A minibinder for a DUF928 domain-containing protein

The target was a DUF928 domain-containing protein, possibly a single domain of it, with the sequence: MRRAITALCVPALALALAPSASARISEIGFSSSSATPACPSSPCLAVSRTSGYQAKTSTSRGPDTIPRDGRIVAWSITLGKPNKKQTTFFNTNEGGPASAQITILRPRKKLFYQVMAVSPVVQLQSYFGQTTQFPLDTTIPVKKGWVVALTVPTWAPALAIGFSNSTSWRASRQKKQCNNTTQQTAQQRVGQNTQYFCLYKTARLTFTATLISTP

Its site was a largely nonpolar patch of strands bearing I25, V73, P135 and I212, bordered by R71, Q133 and loop residues including A21 to A23, T139 and T214.

The starting binder had 66 residues: MALIRNIRSENEVAAVVVFEDGSYEIFLLKKGYIGEKFIESLSEHDEELRKKAEELIEEMRKELSQ

Backbone model:
């Protein structure tokens, strides 16, 4: 009736408009428009062999927290452009060619998070120096309060630096091994439940997820 | 309840939402933010995408009616 232009046989003033169902599109996470990743600058910093989410920024607590039930339809990543020597270093020491995915986390107690869903893994080297969107062939159902994480089985030059101490991200590295990038801690399988104890300040993960929600 | 699926053409990617009443919305993901809500706006923009969207909407309508 509201959108029904066919009210031909009904008095015009009786055109009570019922609300149409409407979807909402939202971006979760940090776009490159506000800062570039560190590489190729010195230090060239990467996320390596871990799963990570942005815990806080100066303007937001939980910037990677999913704000409404819905489906993730795409994700994006903004990558630095490491030079050849930097790329060889990471390929050799951080698990092979650059790659990443998003994973969806359900909060548990004491900073434990369970993997509820995973995207396909993307090989990143051809996207160095760009912001690239990856639409999902199969969209991912999500719930309010869950978290989108960047999951990096090798390495990704996806860290912007130079932020204040109020900016922080957490990773799935072991509690006493927060500086150990040689250990594989990426959480790539549904059901994995791991503590995100490790906290890193002054940096932002440069990835986003696109959420569509319906009433 | 609604179904949400992606379609792509050579140049564009869109998310298609179909509601239980058969109405739909389309969001152009390549444009980065808020997409078009009506399929007719695609006809001048991307004919391949428009055709795929029409086919997908019909499939999704059938799924919702079951």
């Amino acid at each position: 009736m509201r959108r029904a232009i066919t009210a031909l046989c009904v008095p015009a003033l009786a055109l009570a408009l019922a609300p149409s169902a409407s979807a909402r599109i939202s971006e979760i996470g940090f776009s490159s428009s506000s800062a570039t990743p560190a590489c190729p600058s010195s230090p060239c910093l990467a996320v390596s062999r871990t799963s990570g989410y942005q815990a806080k920024t100066s303007t937001s607590r939980g910037p990677d927290t999913i704000p409404r039930d819905g489906r993730i339809v795409a994700w994006s990543i903004t990558l630095g452009k490491p030079n050849k020597k930097q790329t060889t270093f990471f390929n050799t020491n951080e698990g092979g060619p650059a790659s990443a995915q998003i994973t969806i986390l359900r909060p548990r107690k004491k900073l434990f998070y369970q993997v509820m869903a995973v995207s396909p893994v993307v090989q990143l080297q051809s996207y160095f120096g760009q912001t690239t969107q990856f639409p999902l062939d199969t969209t991912i159902p999500v719930k309010k309060g869950w978290v989108v994480a960047l999951t990096v089985p090798t390495w990704a030059p996806a860290l912007a630096i130079g932020f204040s101490n109020s900016t922080s991200w957490r990773a799935s590295r072991q509690k006493k091994q927060c500086n150990n990038t040689t250990q594989q801690t990426a959480q790539q399988r549904v059901g994995q439940n791991t503590q995100y104890f490790c906290l890193y300040k002054t940096a932002r993960l440069t990835f986003t997820a696109t959420l569509i929600s319906t009433p | 309840m609604a179904l949400i699926r992606n379609i792509r053409s050579e140049n564009e990617v869109a998310a298609v939402v179909v509601f239980e009443d058969g109405s739909y919305e389309i969001f152009l993901l390549k444009k980065g933010y808020i997409g078009e809500k009506f399929i007719e706006s695609l006809s001048e923009h991307d004919e391949e995408l428009r055709k795929k969207a029409e086919e997908l909407i019909e499939e999704m309508r059938k799924e919702l009616s079951q």

Three binder strands met the site, with I4 and N6 making hydrogen bonds along the first, and F19 and F27 presenting aromatic rings from the second and third. Below, residues belong to the binder unless marked as the target's. All structures and outcomes were computed rather than measured, and real binding may differ. Each trial was compared with the incumbent, the best design up to that point.

The first trial made the swap E36→F in a loop, where the glutamate had no steady target contact. Predicted affinity rose, and the variant became the incumbent. F36 made no steady contact either, but Y33 settled against target I25, while A15 stopped packing against target V73 and E25 against target S22 and A23. The benefit may have come indirectly, through rearrangement of the loop.

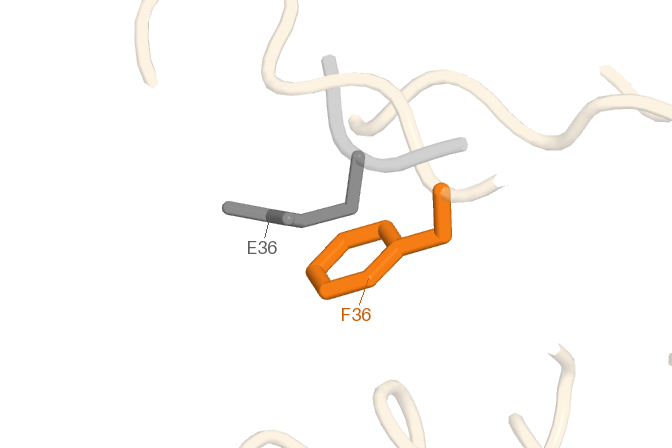
E36→F, with the old side chain gray and the new one orange; target residues, blue in the close-ups, are here too distant to be drawn. Only one of the repeated predictions is pictured each time, with dashes for its possible hydrogen bonds; the text goes by what most predictions agree on, which may be fewer bonds.

Next came E25→W in the third strand, where the glutamate hydrogen-bonded to the backbone of target A23. The swap was predicted to be deleterious. Tryptophan bonded instead to the backbone of target A21 and lay against target S22 and A23, while F19 lost its contact with target A23. The bulky indole probably competed with F19 for the same small loop.

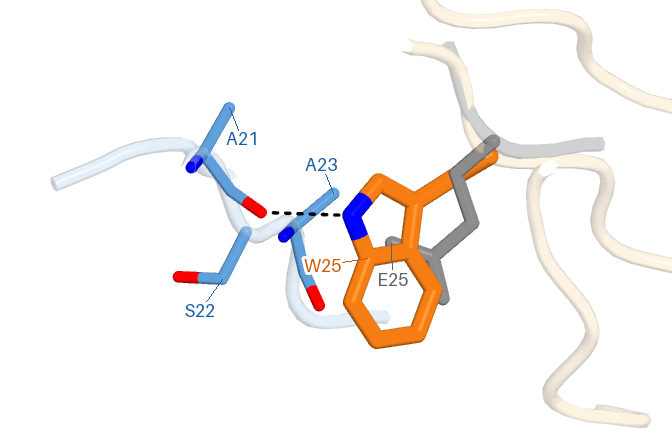
E25→W beside target A21, S22 and A23.

The swap I34→K replaced a loop isoleucine that had no lasting contact with the target. Predicted affinity fell. The lysine found no partner, and although A15 regained target V73, the contacts did not explain the decline.

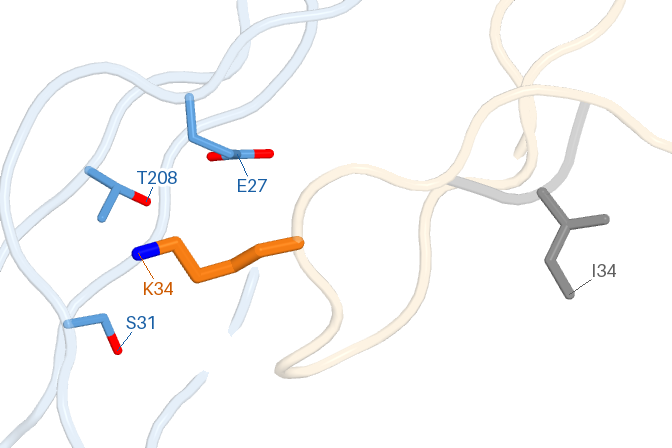
I34→K with target E27, S31 and T208, the old binder laid onto the new pose.

The fourth trial combined L29→N, F38→K and H45→L. L29, in the third strand, rested on target V73 and made a backbone hydrogen bond to target Q133; the other two were loop residues without steady contacts. The combination was predicted to be neutral, and the incumbent stayed. N29 hydrogen-bonded to target Q133 but left target V73. Elsewhere R8 bonded to the backbone of target P135, E25 met target S22 and I34 met target T131, while Y33 left target I25. Gains and losses may have cancelled.

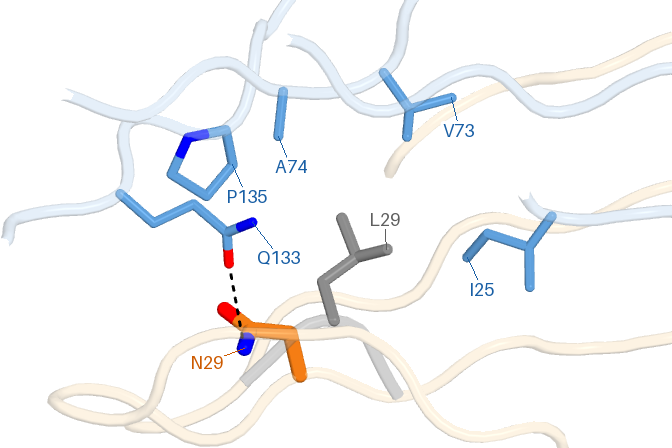
L29→N among target I25, V73, A74, Q133 and P135.

I4→T, E25→S and K37→L were then tried together. I4 lay against target R71 and I212, with a backbone hydrogen bond to target T139; E25 bonded to target A23, and K37 only grazed target A21 and S22. The modelled interface deteriorated sharply. In a shifted pose, T4 kept the isoleucine's partners, S25 lost the hydrogen bond, and L37 merely brushed target R3. A more polar residue at position 4 and a shorter reach at 25 were plausible causes, though neither was isolated.

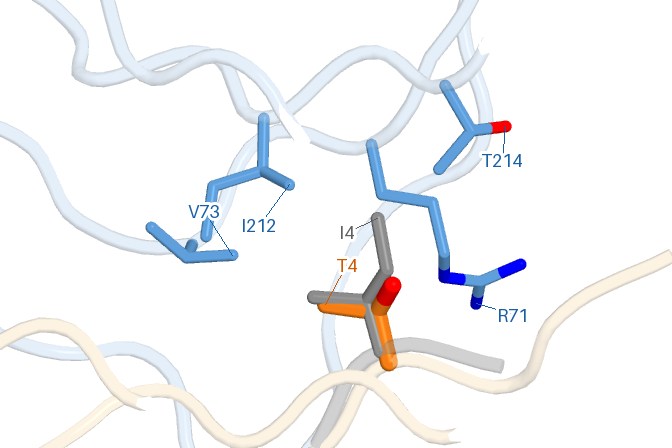
I4→T with target R71, V73, I212 and T214.

The sixth trial made I4→W, F19→V and L29→T. Besides the contacts of I4 with target R71 and I212 and of L29 with target V73, this involved the F19 ring, which covered target A21, S22, A23 and T214. Predicted affinity fell steeply, and the binder could not be placed with confidence. Crowding at one position and lost surface at the others may both have contributed.

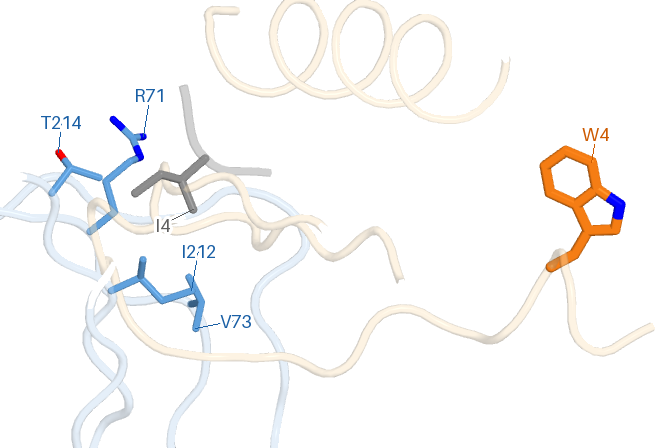
I4→W near target R71, V73, I212 and T214, the variant laid onto the earlier pose.

A2→T, N6→D and A15→I followed. A2 touched target T214, N6 hydrogen-bonded to the backbone of target V73 and L136, and A15 lay just within reach of target V73 and I212. The set was predicted to be strongly deleterious, and no reliable pose emerged. An asparagine amide can donate hydrogen bonds to backbone carbonyls, whereas aspartate cannot. That was one possible cause, and added bulk at either alanine was another.

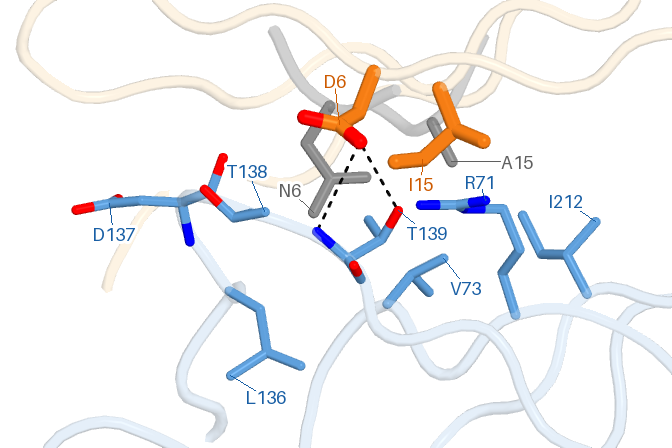
N6→D and A15→I with target residues including V73, L136, T139 and I212.

The swap F27→L altered the third-strand residue spanning target A23, I25 and I212. Predicted affinity fell by a wide margin. Leucine still reached target I25 and I212, but the pose shifted and both it and F19 lost target A23. Hydrophobicity alone was apparently insufficient here, and the breadth of the ring may have been needed to bridge the target's loop and strands.

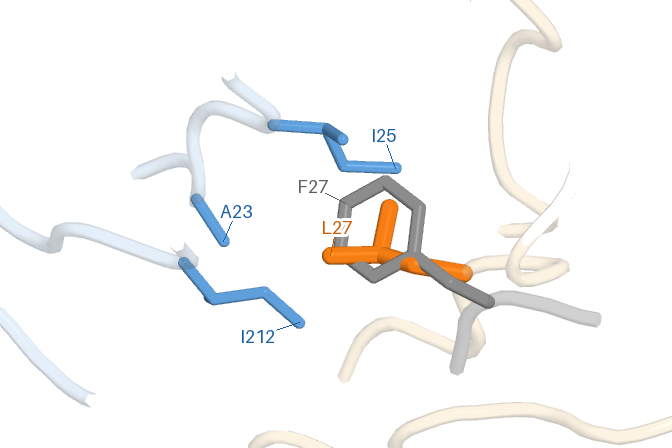
F27→L against target A23, I25 and I212.

In the second strand, F19→I replaced the ring lying over target A21 to A23 and T214. The modelled interface deteriorated. Of those partners, isoleucine retained only target A21, and renewed contact between A15 and target V73 did not compensate. A flat ring probably covered these small loop residues better than a compact, branched side chain could.

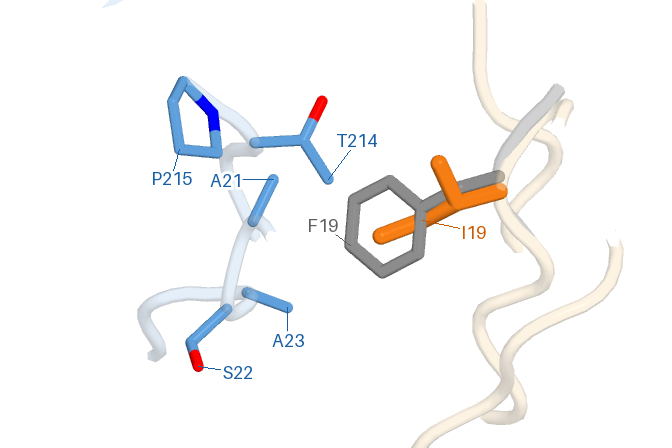
F19→I with target A21, S22, A23, T214 and P215.

The tenth trial, I4→L, exchanged one isomer for another at the position touching target R71 and I212 and bonding to target T139. It was predicted to be highly deleterious. Leucine packed against all of these and target V73, and E25 gained a hydrogen bond to target S22, but the backbone bond to target T139 disappeared. Moving the side chain's branch point may have nudged the strand out of alignment, a cost that extra packing did not repay.

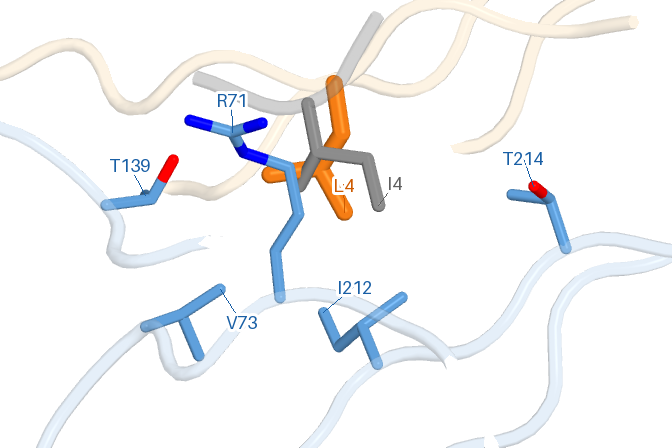
I4→L among target R71, V73, T139, I212 and T214.

L29→Y placed an aromatic residue where leucine met target V73 and bonded through the backbone to target Q133. Predicted affinity fell sharply. Tyrosine lay against target A74, Q133 and P135 and hydrogen-bonded to the backbone of target V73, but both original interactions were lost. Accommodating the long phenol may have displaced the binder's strand.

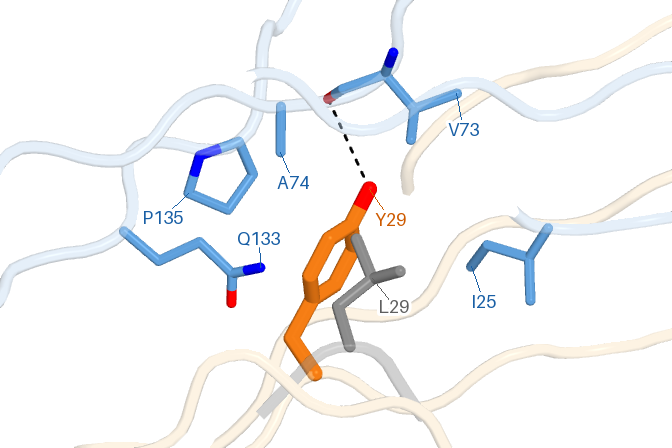
L29→Y with target I25, V73, A74, Q133 and P135.

The next trial joined V17→R, F19→N and K37→E. V17 touched target A23 and I212, F19 covered the adjoining target loops, and K37 skimmed target A21 and S22. The modelled interface deteriorated greatly. The pose moved, with R17 reaching target I212, P215 and the backbone of S213 but sitting near the like charge of target R24. N19 made almost no contact. E25 formed a salt bridge with target R24, yet it and F27 both lost target A23, and A2 left target T214. Charge repulsion and loss of nonpolar cover were both likely contributors.

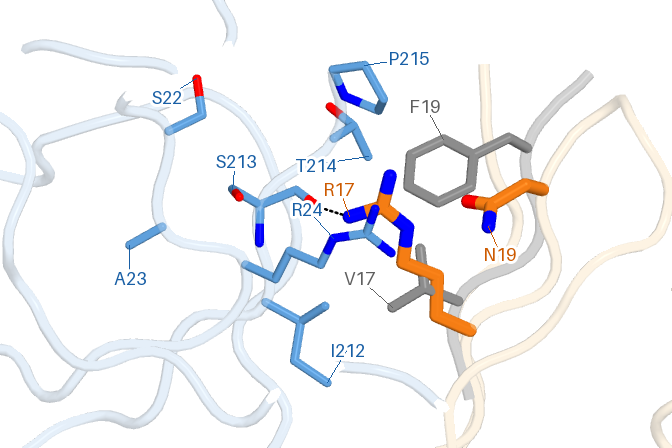
V17→R and F19→N with target S22 to R24 and I212 to P215.

R5→F, F27→S and L29→F were also combined. R5 scarcely reached target T139, whereas F27 lay on target A23, I25 and I212, and L29 on target V73. A large fall in predicted affinity followed, with no trustworthy pose. Removing the F27 ring and enlarging L29 both echoed earlier deleterious swaps, but their shares could not be separated.

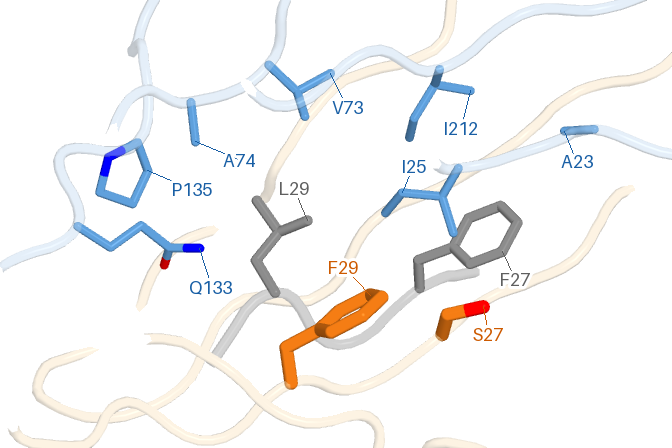
L29→F and F27→S near target A23, I25, V73, Q133 and I212, the variant laid onto the earlier pose.

The fourteenth trial made I34→K and F38→K in the loop and A53→V in the helix. None of the old residues touched the target steadily. The combination was predicted to be beneficial, and all three swaps were carried forward. In a shifted pose, K34 made a backbone hydrogen bond to target Q133, while L29 gave up its own bond there and its contact with target V73. Y33 left target I25, and N6, A15 and E25 gained packing against target T139, V73 and S22, respectively. In this design F36 lay on target I25, V73 and A74. Since I34→K alone had been deleterious and F38→K had belonged to a neutral set, the gain probably depended on context, perhaps a reseating of the loop, and no single swap could be credited.

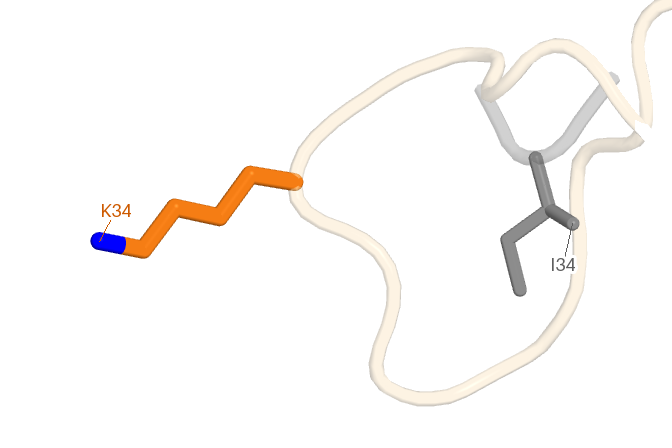
I34→K, the old binder laid onto the new pose, with no target residue near enough to be drawn.

On the new incumbent, I4→M changed the residue that still touched target R71 and I212 and bonded to target T139. Predicted affinity fell. Methionine preserved these interactions and extended to target S213 and T214, so lost contacts offered no explanation. Taken with the other swaps at this position, the result suggested a preference for isoleucine's combination of moderate size, nonpolar character and strand-favoring beta branching.

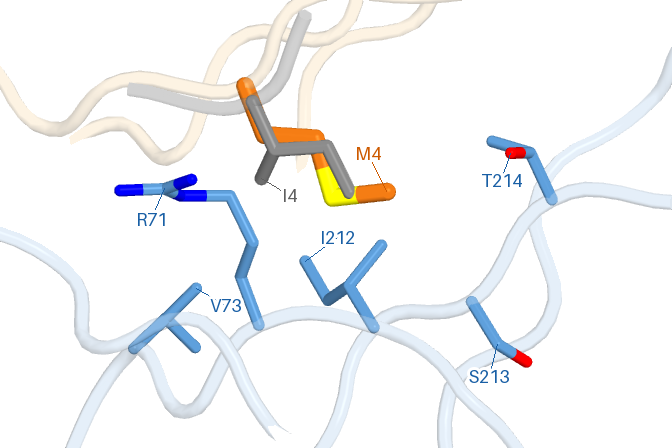
I4→M with target R71, V73, I212, S213 and T214.

Another trial combined K34→I, F36→K and E54→K. K34 held the backbone bond to target Q133, F36 covered target I25, V73 and A74, and E54 in the helix had no steady contact. The modelled interface deteriorated. Neither I34 nor K36 engaged the target, and as the pose shifted, L29 resumed its earlier interactions with target V73 and Q133. Lysine was probably a poor substitute for a ring on this nonpolar patch, although its effect was not tested alone.

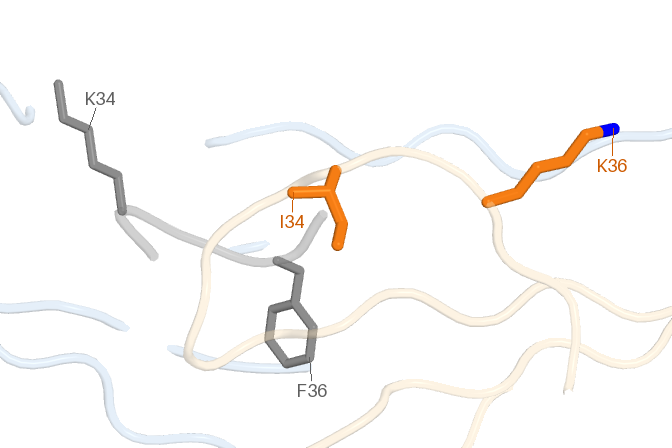
F36→K and K34→I, the old binder laid onto the new pose, with no target residue near enough to be drawn.

The best design overall came from the fourteenth trial and carried I34→K, E36→F, F38→K and A53→V. Its interface was confidently modelled, and its predicted affinity was far above that of the start. Its sequence was: MALIRNIRSENEVAAVVVFEDGSYEIFLLKKGYKGFKKIESLSEHDEELRKKVEELIEEMRKELSQ

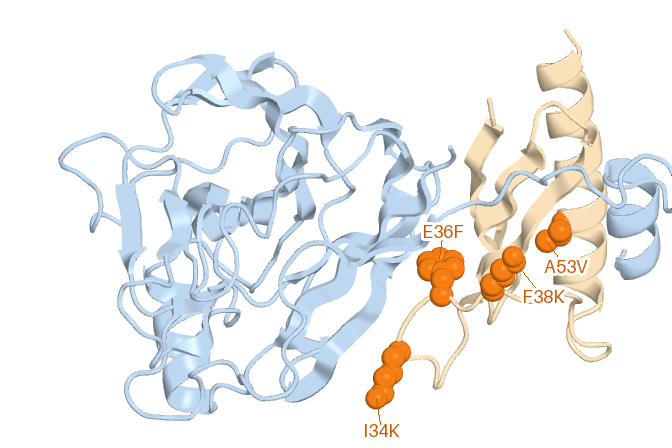
The final complex, with the target pale blue, the binder pale orange and side chains that differ from the start as orange spheres.

For this target, the predictions favored closely fitted nonpolar side chains on the binder's strands, supported by hydrogen bonds involving the backbone. They preferred isoleucine at position 4 against target R71 and I212, phenylalanine at 19 over target A21 to A23 and T214, phenylalanine at 27 across target A23, I25 and I212, and leucine over tyrosine at 29 beside target Q133 and P135. The best model also kept small nonpolar residues at 2, 13, 15 and 17, Y24 against target I5, and N6 and E25 as partners for the target's backbone. Its loop supplied the K34 backbone bond to target Q133 and the F36 ring over target I25, V73 and A74.

The predicted gains came from swaps outside the strands. The predictions argued against shrinking the rings at 19 and 27, reshaping I4 or putting bulky aromatics at 25 and 29. Less certainly, because those swaps came in groups, they also disfavored negative charge at 6 and positive charge at 17 or 36.